# Substitutions in an antibody Fv designed against a muconolactone isomerase domain-containing protein

The target was a muconolactone isomerase domain-containing protein from Actinomycetes.

Target sequence: MRMMLKAQLDTPTATKGIQDGSLPSQLQSVLETLKPEAAYFGPGGGARTCYLVFDMADPSQLPKISEPFFALNANVEIFPVMDQTDLQKGLSSLTG

Starting Fv, with VH and VL each numbered sequentially: VH: EVQLVQSGAEVKKPGASVKVSCKASGYTFFFFITYWVRQAPGQGLEWIGEIYPFADYINFNEKFKSRATLTVDTSTSTAYLELSSLRSEDTAVYYCARHGLHDYWGQGTLVTVSS VL: DIQMTQSPSSLSASVGDRVTITCKASQNVDNYFAWFQQKPGKAPKGLIYSADKLQSGVPSRFSGSGSGTDFTLTISSLQPEDFATYYCQQRYDLTVTFGQGTKVEIK

This is the structural model for those sequences.
Amino acid sequence: MRMMLKAQLDTPTATKGIQDGSLPSQLQSVLETLKPEAAYFGPGGGARTCYLVFDMADPSQLPKISEPFFALNANVEIFPVMDQTDLQKGLSSLTG
Amino acid sequence: EVQLVQSGAEVKKPGASVKVSCKASGYTFFFFITYWVRQAPGQGLEWIGEIYPFADYINFNEKFKSRATLTVDTSTSTAYLELSSLRSEDTAVYYCARHGLHDYWGQGTLVTVSS
Amino acid sequence: DIQMTQSPSSLSASVGDRVTITCKASQNVDNYFAWFQQKPGKAPKGLIYSADKLQSGVPSRFSGSGSGTDFTLTISSLQPEDFATYYCQQRYDLTVTFGQGTKVEIK
């Protein structure tokens, strides 16, 4: 199932991770583990935010996916999303 | 393996500019700070500034802020230092380095400023 | 700016000696502090990060200690490849400052 993870990083925690050099490695590790199909980064709601689109085969994967972000004191949202193909497929199933 | 490979030595006249490149490999360039340090002959290490693509963040030693420009090309994993209005005291080896838990350094670029 | 003052500026030692280098910050830098080694004609190499943590691939004879304003690098038994210049570095306020360096020479 295609999912979006939105994580807003805690600014004081992110600044500390920049200073001690730990944040880059943490982000790299998350991406290597999650292998998202797309990743976007920018200010969202006044904080450094990452947006990861990935495939989740089973809900039991949620703790492993989300815990690295909770350890950074991030505000995390995870929800299903569709690309254009998914949307077209979903809409065609409504016409019956 | 982490590698930083810098452009070759430069000879410049006073008043000119120099642009040094630093090509990174072996890690996700976008997530790491690249910083620049110079070392004049027989002297210590002097921080020029750093750039962090992920945080859209550039910071300079105040000494260099008016003359130094830091840029990146994330598509080629390359960082650039440009130093303008060169003087003879700018003669030095210029290093790029990646900041993380483990710091890695480029091989250095000798810039010689002479009339 | 945070100033980093190393002591001594240079020292002579024999293989097998215990060597201690100190670095004093002009203000608190917590543990946002590192040690680097530089051999002549080479780029610097990281030794210690976060004041007391050894970088991967660095021999265990190197150790770091301290926090705040007073920091120490110790080489427990000096080896021929350890003759170099050593620099401390701080990153506390998102600026970077190096100490002036300590040259370790063969006696």
């Amino acid at each position: 199932m295609r999912m979006m993870l939105k994580a807003q990083l805690d600014t004081p925690t992110a600044t500390k991770g920049i200073q001690d050099g730990s944040l880059p490695s943490q982000l790299q590790s998350v991406l290597e583990t999650l292998k998202p199909e797309a990743a976007y980064f920018g200010p969202g709601g006044g904080a450094r935010t990452c947006y990861l689109v990935f495939d989740m085969a089973d809900p039991s994967q949620l703790p492993k996916i989300s815990e690295p972000f909770f350890a950074l004191n991030a505000n995390v949202e995870i929800f299903p999303v569709m690309d254009q193909t998914d949307l077209q497929k979903g809409l065609s199933s409504l016409t019956g | 393996e982490v590698q930083l490979v810098q452009s070759g030595a430069e000879v410049k006249k006073p008043g000119a500019s120099v642009k040094v490149s630093c090509k990174a490999s072996g890690y996700t360039f976008f997530f790491f700070i690249t910083y620049w340090v110079r070392q004049a002959p027989g002297q210590g290490l002097e921080w020029i500034g750093e750039i962090y693509p992920f945080a859209d963040y550039i910071n300079f030693n105040e000494k260099f802020k008016s003359r130094a420009t830091l840029t990146v090309d994330t598509s080629t994993s390359t960082a650039y230092l440009e130093l303008s209005s060169l003087r003879s005291e700018d003669t030095a080896v210029y290093y790029c380095a990646r900041h993380g838990l483990h710091d890695y350094w480029g091989q250095g670029t000798l810039v010689t400023v002479s009339s | 700016d945070i100033q980093m003052t190393q002591s001594p500026s240079s020292l002579s030692a024999s293989v097998g000696d215990r060597v201690t280098i100190t670095c004093k910050a002009s203000q608190n830098v917590d543990n946002y502090f590192a040690w680097f080694q530089q051999k002549p004609g080479k780029a610097p190499k990281g030794l210690i990060y976060s004041a007391d943590k050894l970088q991967s691939g660095v021999p265990s004879r190197f150790s770091g200690s301290g926090s705040g304003t007073d920091f120490t690098l110790t080489i427990s038994s000096l080896q021929p490849e350890d003759f170099a210049t050593y620099y401390c570095q701080q990153r506390y306020d998102l600026t970077v400052t190096f100490g002036q360096g300590t040259k370790v020479e063969i006696k």

All structures and binding effects described here were computed, not measured.

## 1. VH A55Y/G100T/L101Q

VH A55Y/G100T/L101Q came out behind the starting parent sequence in the prediction. A55 had rested against target R48, G100 had grazed target D20 and G21, and L101 had packed against target G21 and S22. Added bulk may have crowded these sites, but the mutant could not be placed reliably.

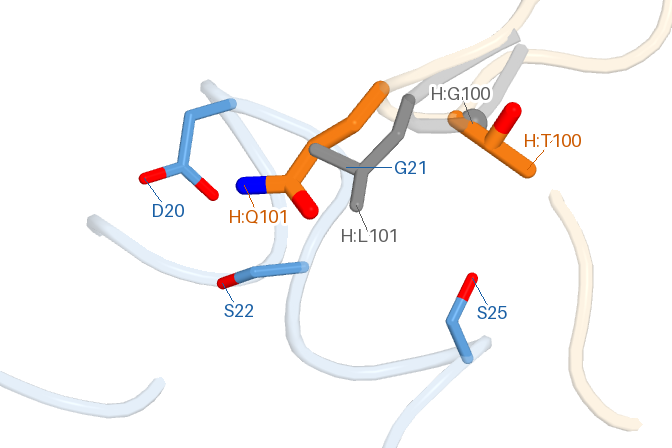
VH L101Q and G100T near target D20, G21 and S22, with old side chains gray, new ones orange and target residues blue. Here and below, any dashes link polar atoms that lie close in one sampled model; a bond that most other predictions lack is treated as absent in the text.

## 2. VH F31E/Y52V

VH F31E/Y52V was far less likely to bind, by the model. F31 had covered target P24, L27, Q28, L31 and F41, while Y52 had met target I18. No dependable complex emerged; a carboxylate on that largely nonpolar patch was a plausible cause.

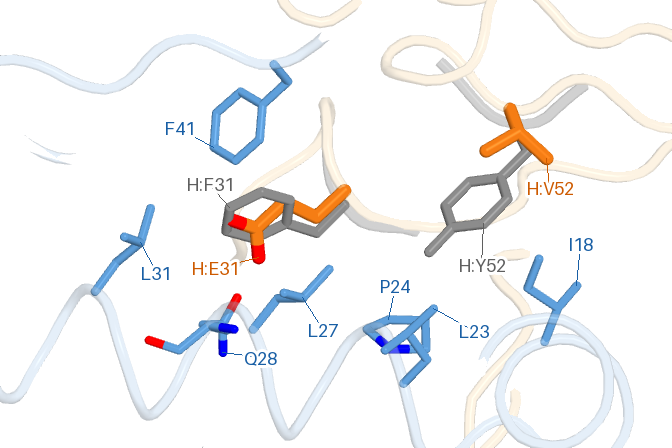
VH F31E and Y52V, laid onto the parent pose, with target I18, P24, L27 and F41.

## 3. VH L101D and VL D93N

VH L101D with VL D93N left predicted binding about unchanged, and the parent sequence was retained. D101 kept the backbone hydrogen bond to target G21 and traded leucine's packing for a hydrogen bond to target S25, perhaps an even exchange. VL residue 93 only brushed target Q19 in either form.

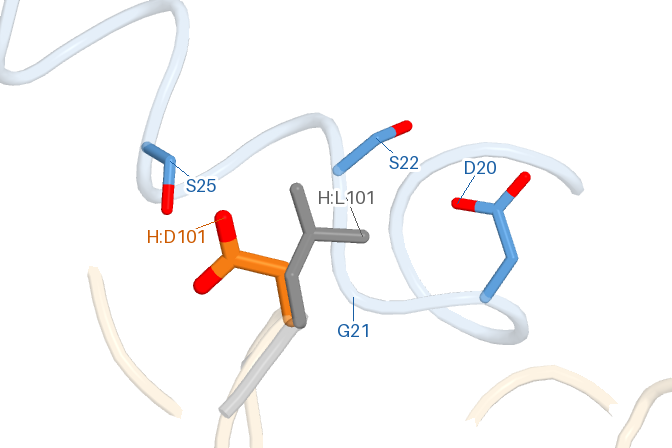
VH L101D beside target G21, S22 and S25.

## 4. VH L101D and VL R91N/Y92F

The calculation strongly disfavored VH L101D with VL R91N/Y92F, leaving the binding geometry uncertain. VL R91 had grazed target Q19, and the VL Y92 backbone had hydrogen-bonded to it. Since L101D had been tolerated in mutant 3, suspicion fell on the VL pair.

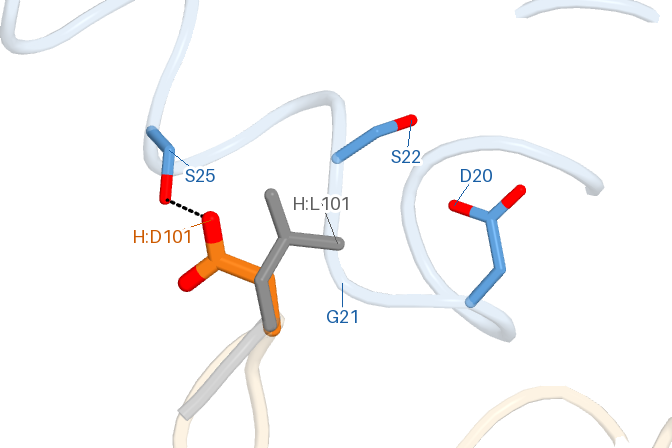
VH L101D with target D20, G21, S22 and S25.

## 5. VH F32N/Y52W and VL R91K

For VH F32N/Y52W with VL R91K, the predicted effect was strongly negative, and no credible pose was found. Asparagine removed the ring that had lain on target P24 and Q28, tryptophan added bulk beside target I18, and lysine altered a marginal contact with target Q19. Their contributions could not be separated.

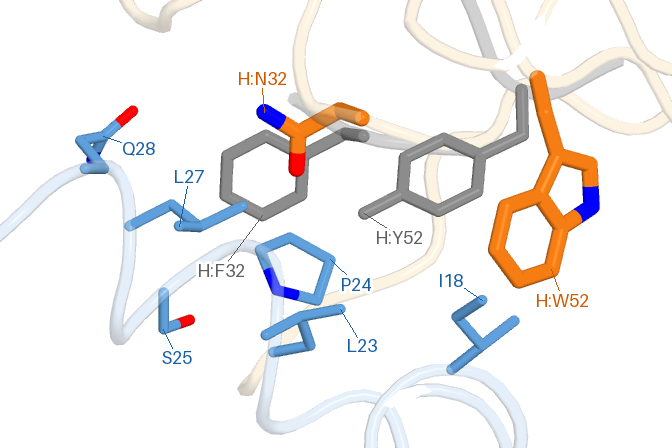
VH Y52W and F32N, laid onto the parent pose, near target I18, P24 and Q28.

## 6. VH T28R and VL Y32T

VH T28R with VL Y32T was less likely to bind, by the model. VH T28 had packed and hydrogen-bonded with target Q28, and VL Y32 had lain across target Q19 and D20. Threonine probably covered less than that ring, although the new contacts remained unresolved.

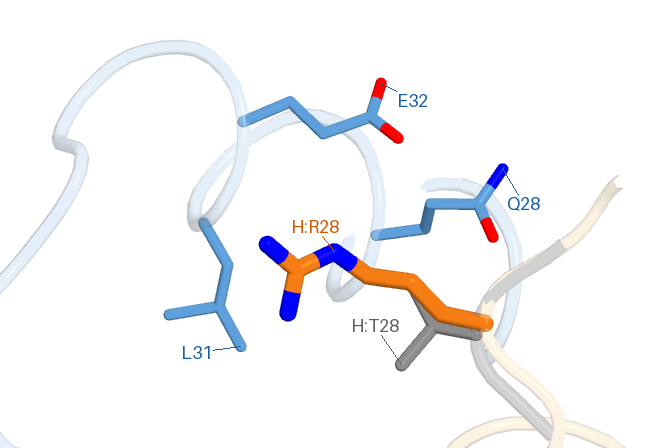
VH T28R near target Q28, L31 and E32.

## 7. VH L101R and VL L94Q

VH L101R with VL L94Q fell far behind in the prediction. Polar side chains replaced leucines that had touched target G21 and S22 (VH) and target Q19 (VL). Lost packing was a possible explanation, which the uncertain structure could not confirm.

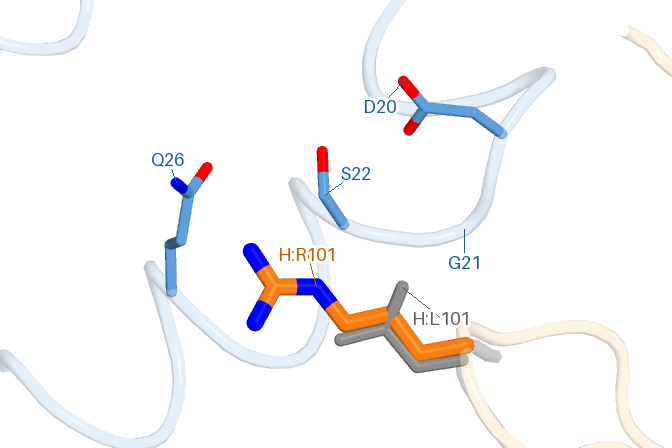
VH L101R beside target D20, G21 and S22.

## 8. VH F31L/A55D/Y57E

VH F31L/A55D/Y57E was favored by the calculation and became the parent sequence. VH L31 still packed against target P24, L27, Q28 and F41, though no longer against target L31. D55 added a salt bridge to target R48, residue 57 made no persistent contact before or after, and VH I33 now reached target I18. Charge pairing was a plausible source of the gain, but no substitution was tested alone.

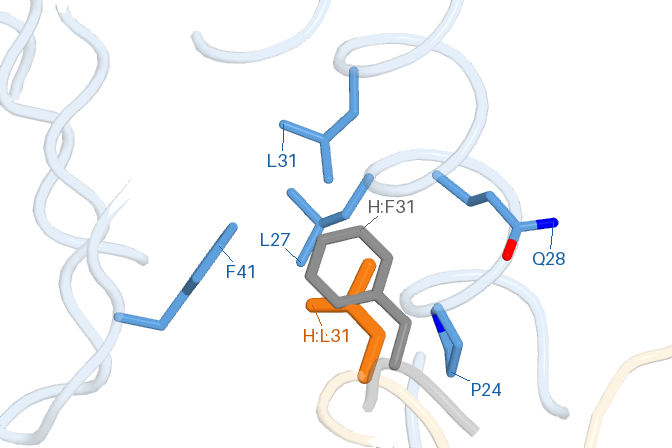
VH F31L against target P24, L27, Q28, L31 and F41.

## 9. VH D55Y/G100Q

VH D55Y/G100Q had a large negative predicted effect and yielded no trustworthy complex. Tyrosine removed the charge paired with target R48, while glutamine put a side chain close to target D20 and G21. As in mutant 1, both positions were enlarged together, so either might have been responsible.

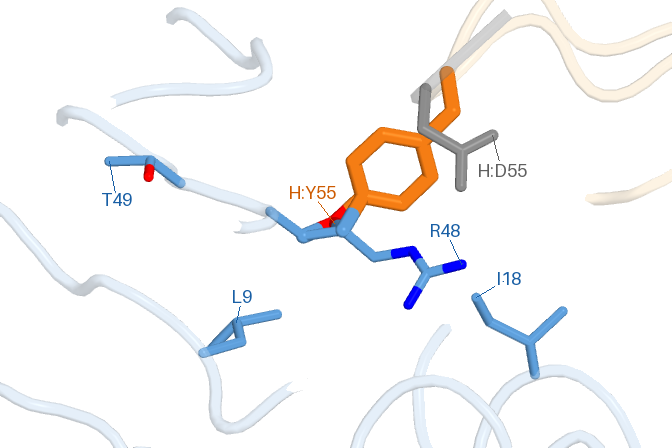
VH D55Y near target R48 and T49.

## 10. VH T28Q/F54Q

The calculation disfavored VH T28Q/F54Q. VH residue 28 kept its backbone hydrogen bond and packing with target Q28 but lost its other hydrogen bond. F54 had touched target L27, F41 and R48, whereas glutamine reached only F41, suggesting poorer nonpolar coverage. VH Y52 picked up contact with target R48, but VH L101 lost its backbone bond to target G21.

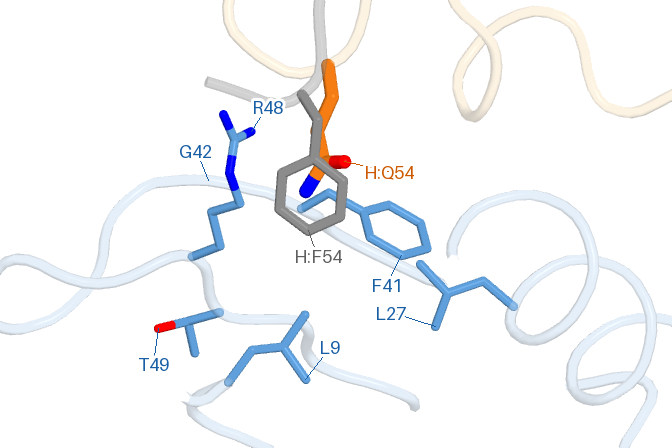
VH F54Q among target L27, F41 and R48.

## 11. VH L31Y/F32D/Y52R

By the model, VH L31Y/F32D/Y52R was much less likely to bind. The parent residues had covered target I18, P24, L27, Q28 and F41. Two charges and a hydroxyl probably suited this mostly hydrophobic surface poorly, although the mutant's placement was unclear.

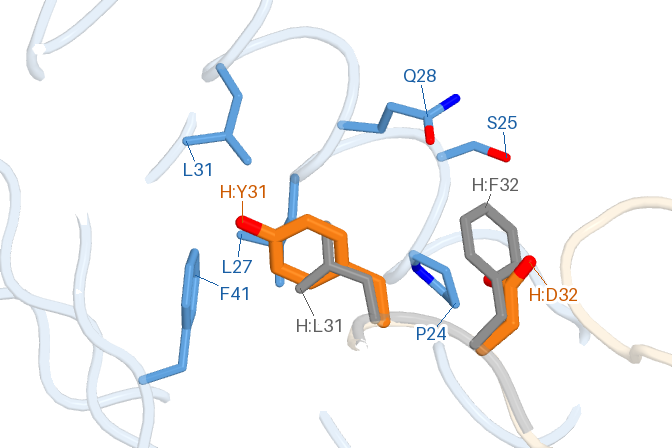
VH L31Y and F32D, laid onto the parent pose, near target P24, L27, Q28 and F41.

## 12. VH F30D/F32L and VL Y92V

VH F30D/F32L with VL Y92V came out behind in the prediction. D30 still touched target F41, but L32 held only target P24, losing Q28, and VL V92 lacked the backbone bond to target Q19. Backbone bonds to target Q28 and G21 also vanished, as did packing between VH L31 and target Q28. New contacts from VH residues 53–55 to target I18, G42 and P43 apparently did not compensate.

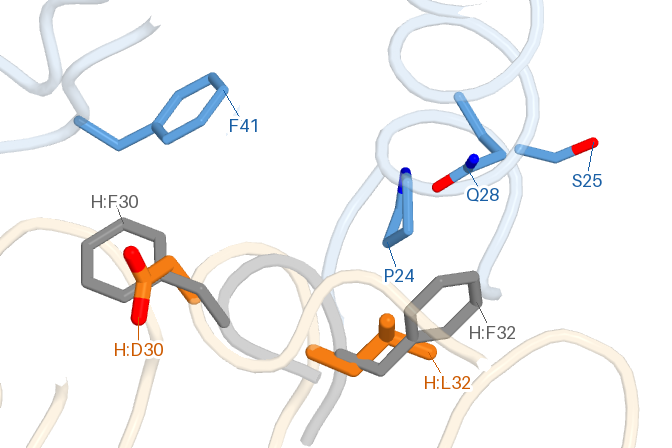
VH F32L and F30D with target P24, Q28 and F41.

## 13. VH Y27F/Y52F/F54L

The predicted effect of VH Y27F/Y52F/F54L was roughly neutral, so the parent sequence stood. Residue 27 still skimmed target Q28, and F52 retained target I18, suggesting that neither hydroxyl was essential. L54 kept only target F41, while VH L31 and I33 lost target F41 and I18, respectively. The contacts did not explain why these losses were tolerated.

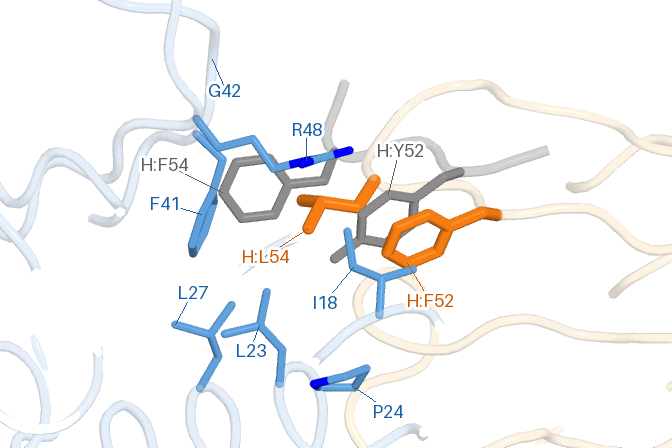
VH F54L and Y52F near target I18, L27, F41 and R48.

## 14. VH Y27I/F32L/L101K

VH Y27I/F32L/L101K was heavily disfavored by the calculation, with no reliable arrangement of the complex. Y27 had made only glancing contact with target Q28. Likelier causes were the loss of the ring over target P24 and Q28, or a positive charge beside target G21 and S22, echoing mutants 12 and 7.

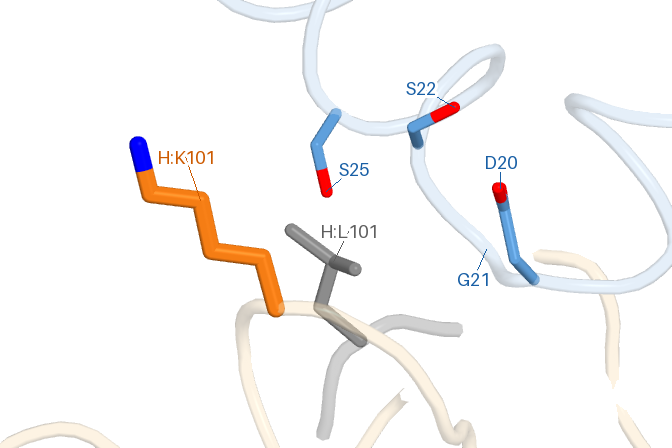
VH L101K beside target D20, G21 and S22.

## 15. VH L31F/F32S/Y52W

The prediction put VH L31F/F32S/Y52W far behind and left its pose undetermined. F31 had been accommodated in the starting design, which pointed instead to serine being too small to cover target P24 and Q28, or tryptophan too large beside target I18.

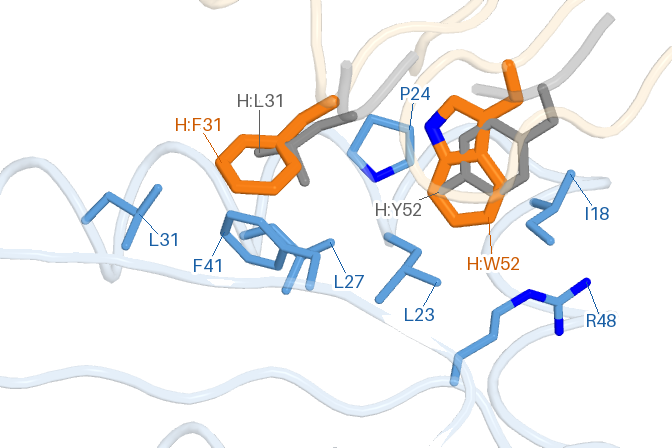
VH L31F and Y52W near target I18, P24, L27 and F41.

## 16. VH F30V/Y52L

VH F30V/Y52L was far more likely to bind, by the model, and became the parent sequence. Both smaller aliphatic residues preserved their predecessors' contacts, V30 with target F41 and L52 with target I18. Meanwhile, VH F54 left target L27 and gained target G42 and C50. Trimming its neighbors may have let this ring settle against the target's strands, though neither substitution was isolated.

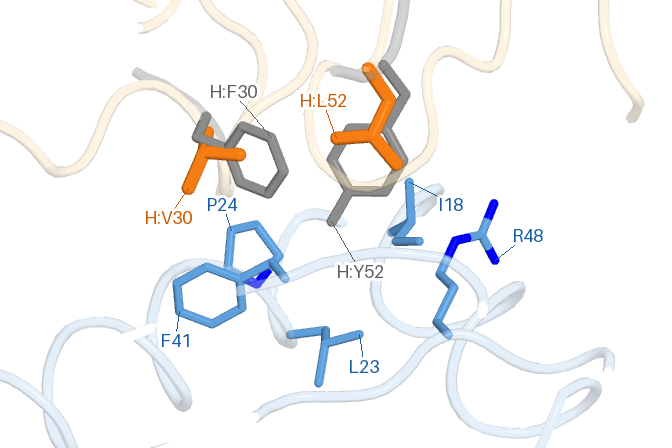
VH Y52L and F30V with target I18 and F41.

## 17. VH T28F/F32Y/L101I

VH T28F/F32Y/L101I came out about level in the prediction and was not carried forward. F28 kept only the backbone hydrogen bond to target Q28 but packed against target Q28 and L31. Y32 stayed on target P24 and now hydrogen-bonded to Q28, possibly replacing threonine's lost bond. I101 preserved packing with target G21 and S22, while VH F54 lost target C50.

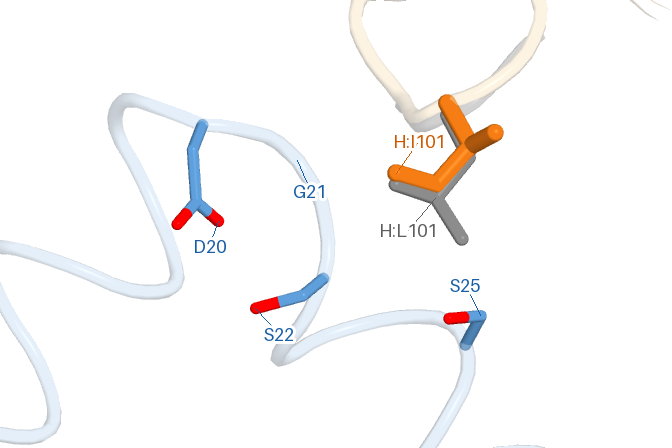
VH L101I beside target G21 and S22.

## The final design and the target's preferences

The best design was mutant 16, which carried VH F30V/F31L/Y52L/A55D/Y57E and came out far ahead of the starting Fv in the prediction.

Final sequence: VH: EVQLVQSGAEVKKPGASVKVSCKASGYTFVLFITYWVRQAPGQGLEWIGEILPFDDEINFNEKFKSRATLTVDTSTSTAYLELSSLRSEDTAVYYCARHGLHDYWGQGTLVTVSS VL: DIQMTQSPSSLSASVGDRVTITCKASQNVDNYFAWFQQKPGKAPKGLIYSADKLQSGVPSRFSGSGSGTDFTLTISSLQPEDFATYYCQQRYDLTVTFGQGTKVEIK

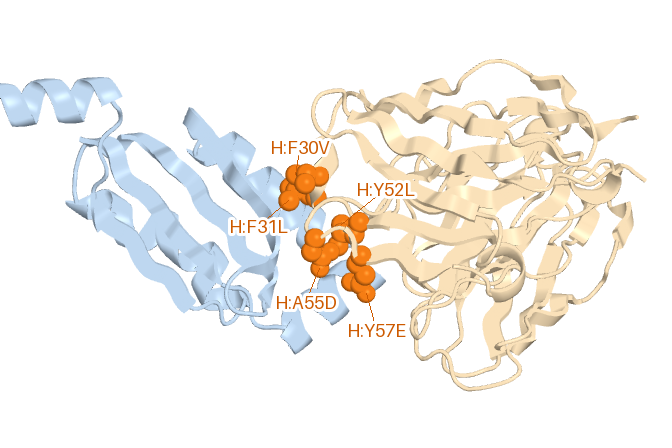
The final complex, with the target pale blue, the binder pale orange and side chains differing from the start as orange spheres.

The predictions favored a hydrophobic center of moderate bulk. In the confidently modelled final interface, VH V30 and L31 met target F41, with VH L31 also covering target P24, L27 and Q28. VH I33 and L52 shared target I18, and VH F54 lay against target F41, G42 and R48–C50, although leucine had been tolerated at 54. An aromatic residue was preferred at VH 32, over target P24 and Q28.

Around this center, the calculation favored acidic residues at VH 55 and 57, both of which finally formed salt bridges with target R48. Hydrogen bonds joined VH T28 to target Q28 and VH H99 to the backbone of target Q19, while VL Y32 covered target Q19 and D20. VH 101, beside target G21 and S22, accepted leucine, isoleucine or aspartate.

The predictions argued against charges at VH 30–32, nonaromatic residues at VH 32, and valine, tryptophan or arginine at VH 52. Glutamine at VH 54, tyrosine at VH 55, enlargement of VH G100, basic residues at VH 101 and replacement of VL Y92 also appeared only in disfavored mutants. Because every mutant combined substitutions, these preferences remained inferences.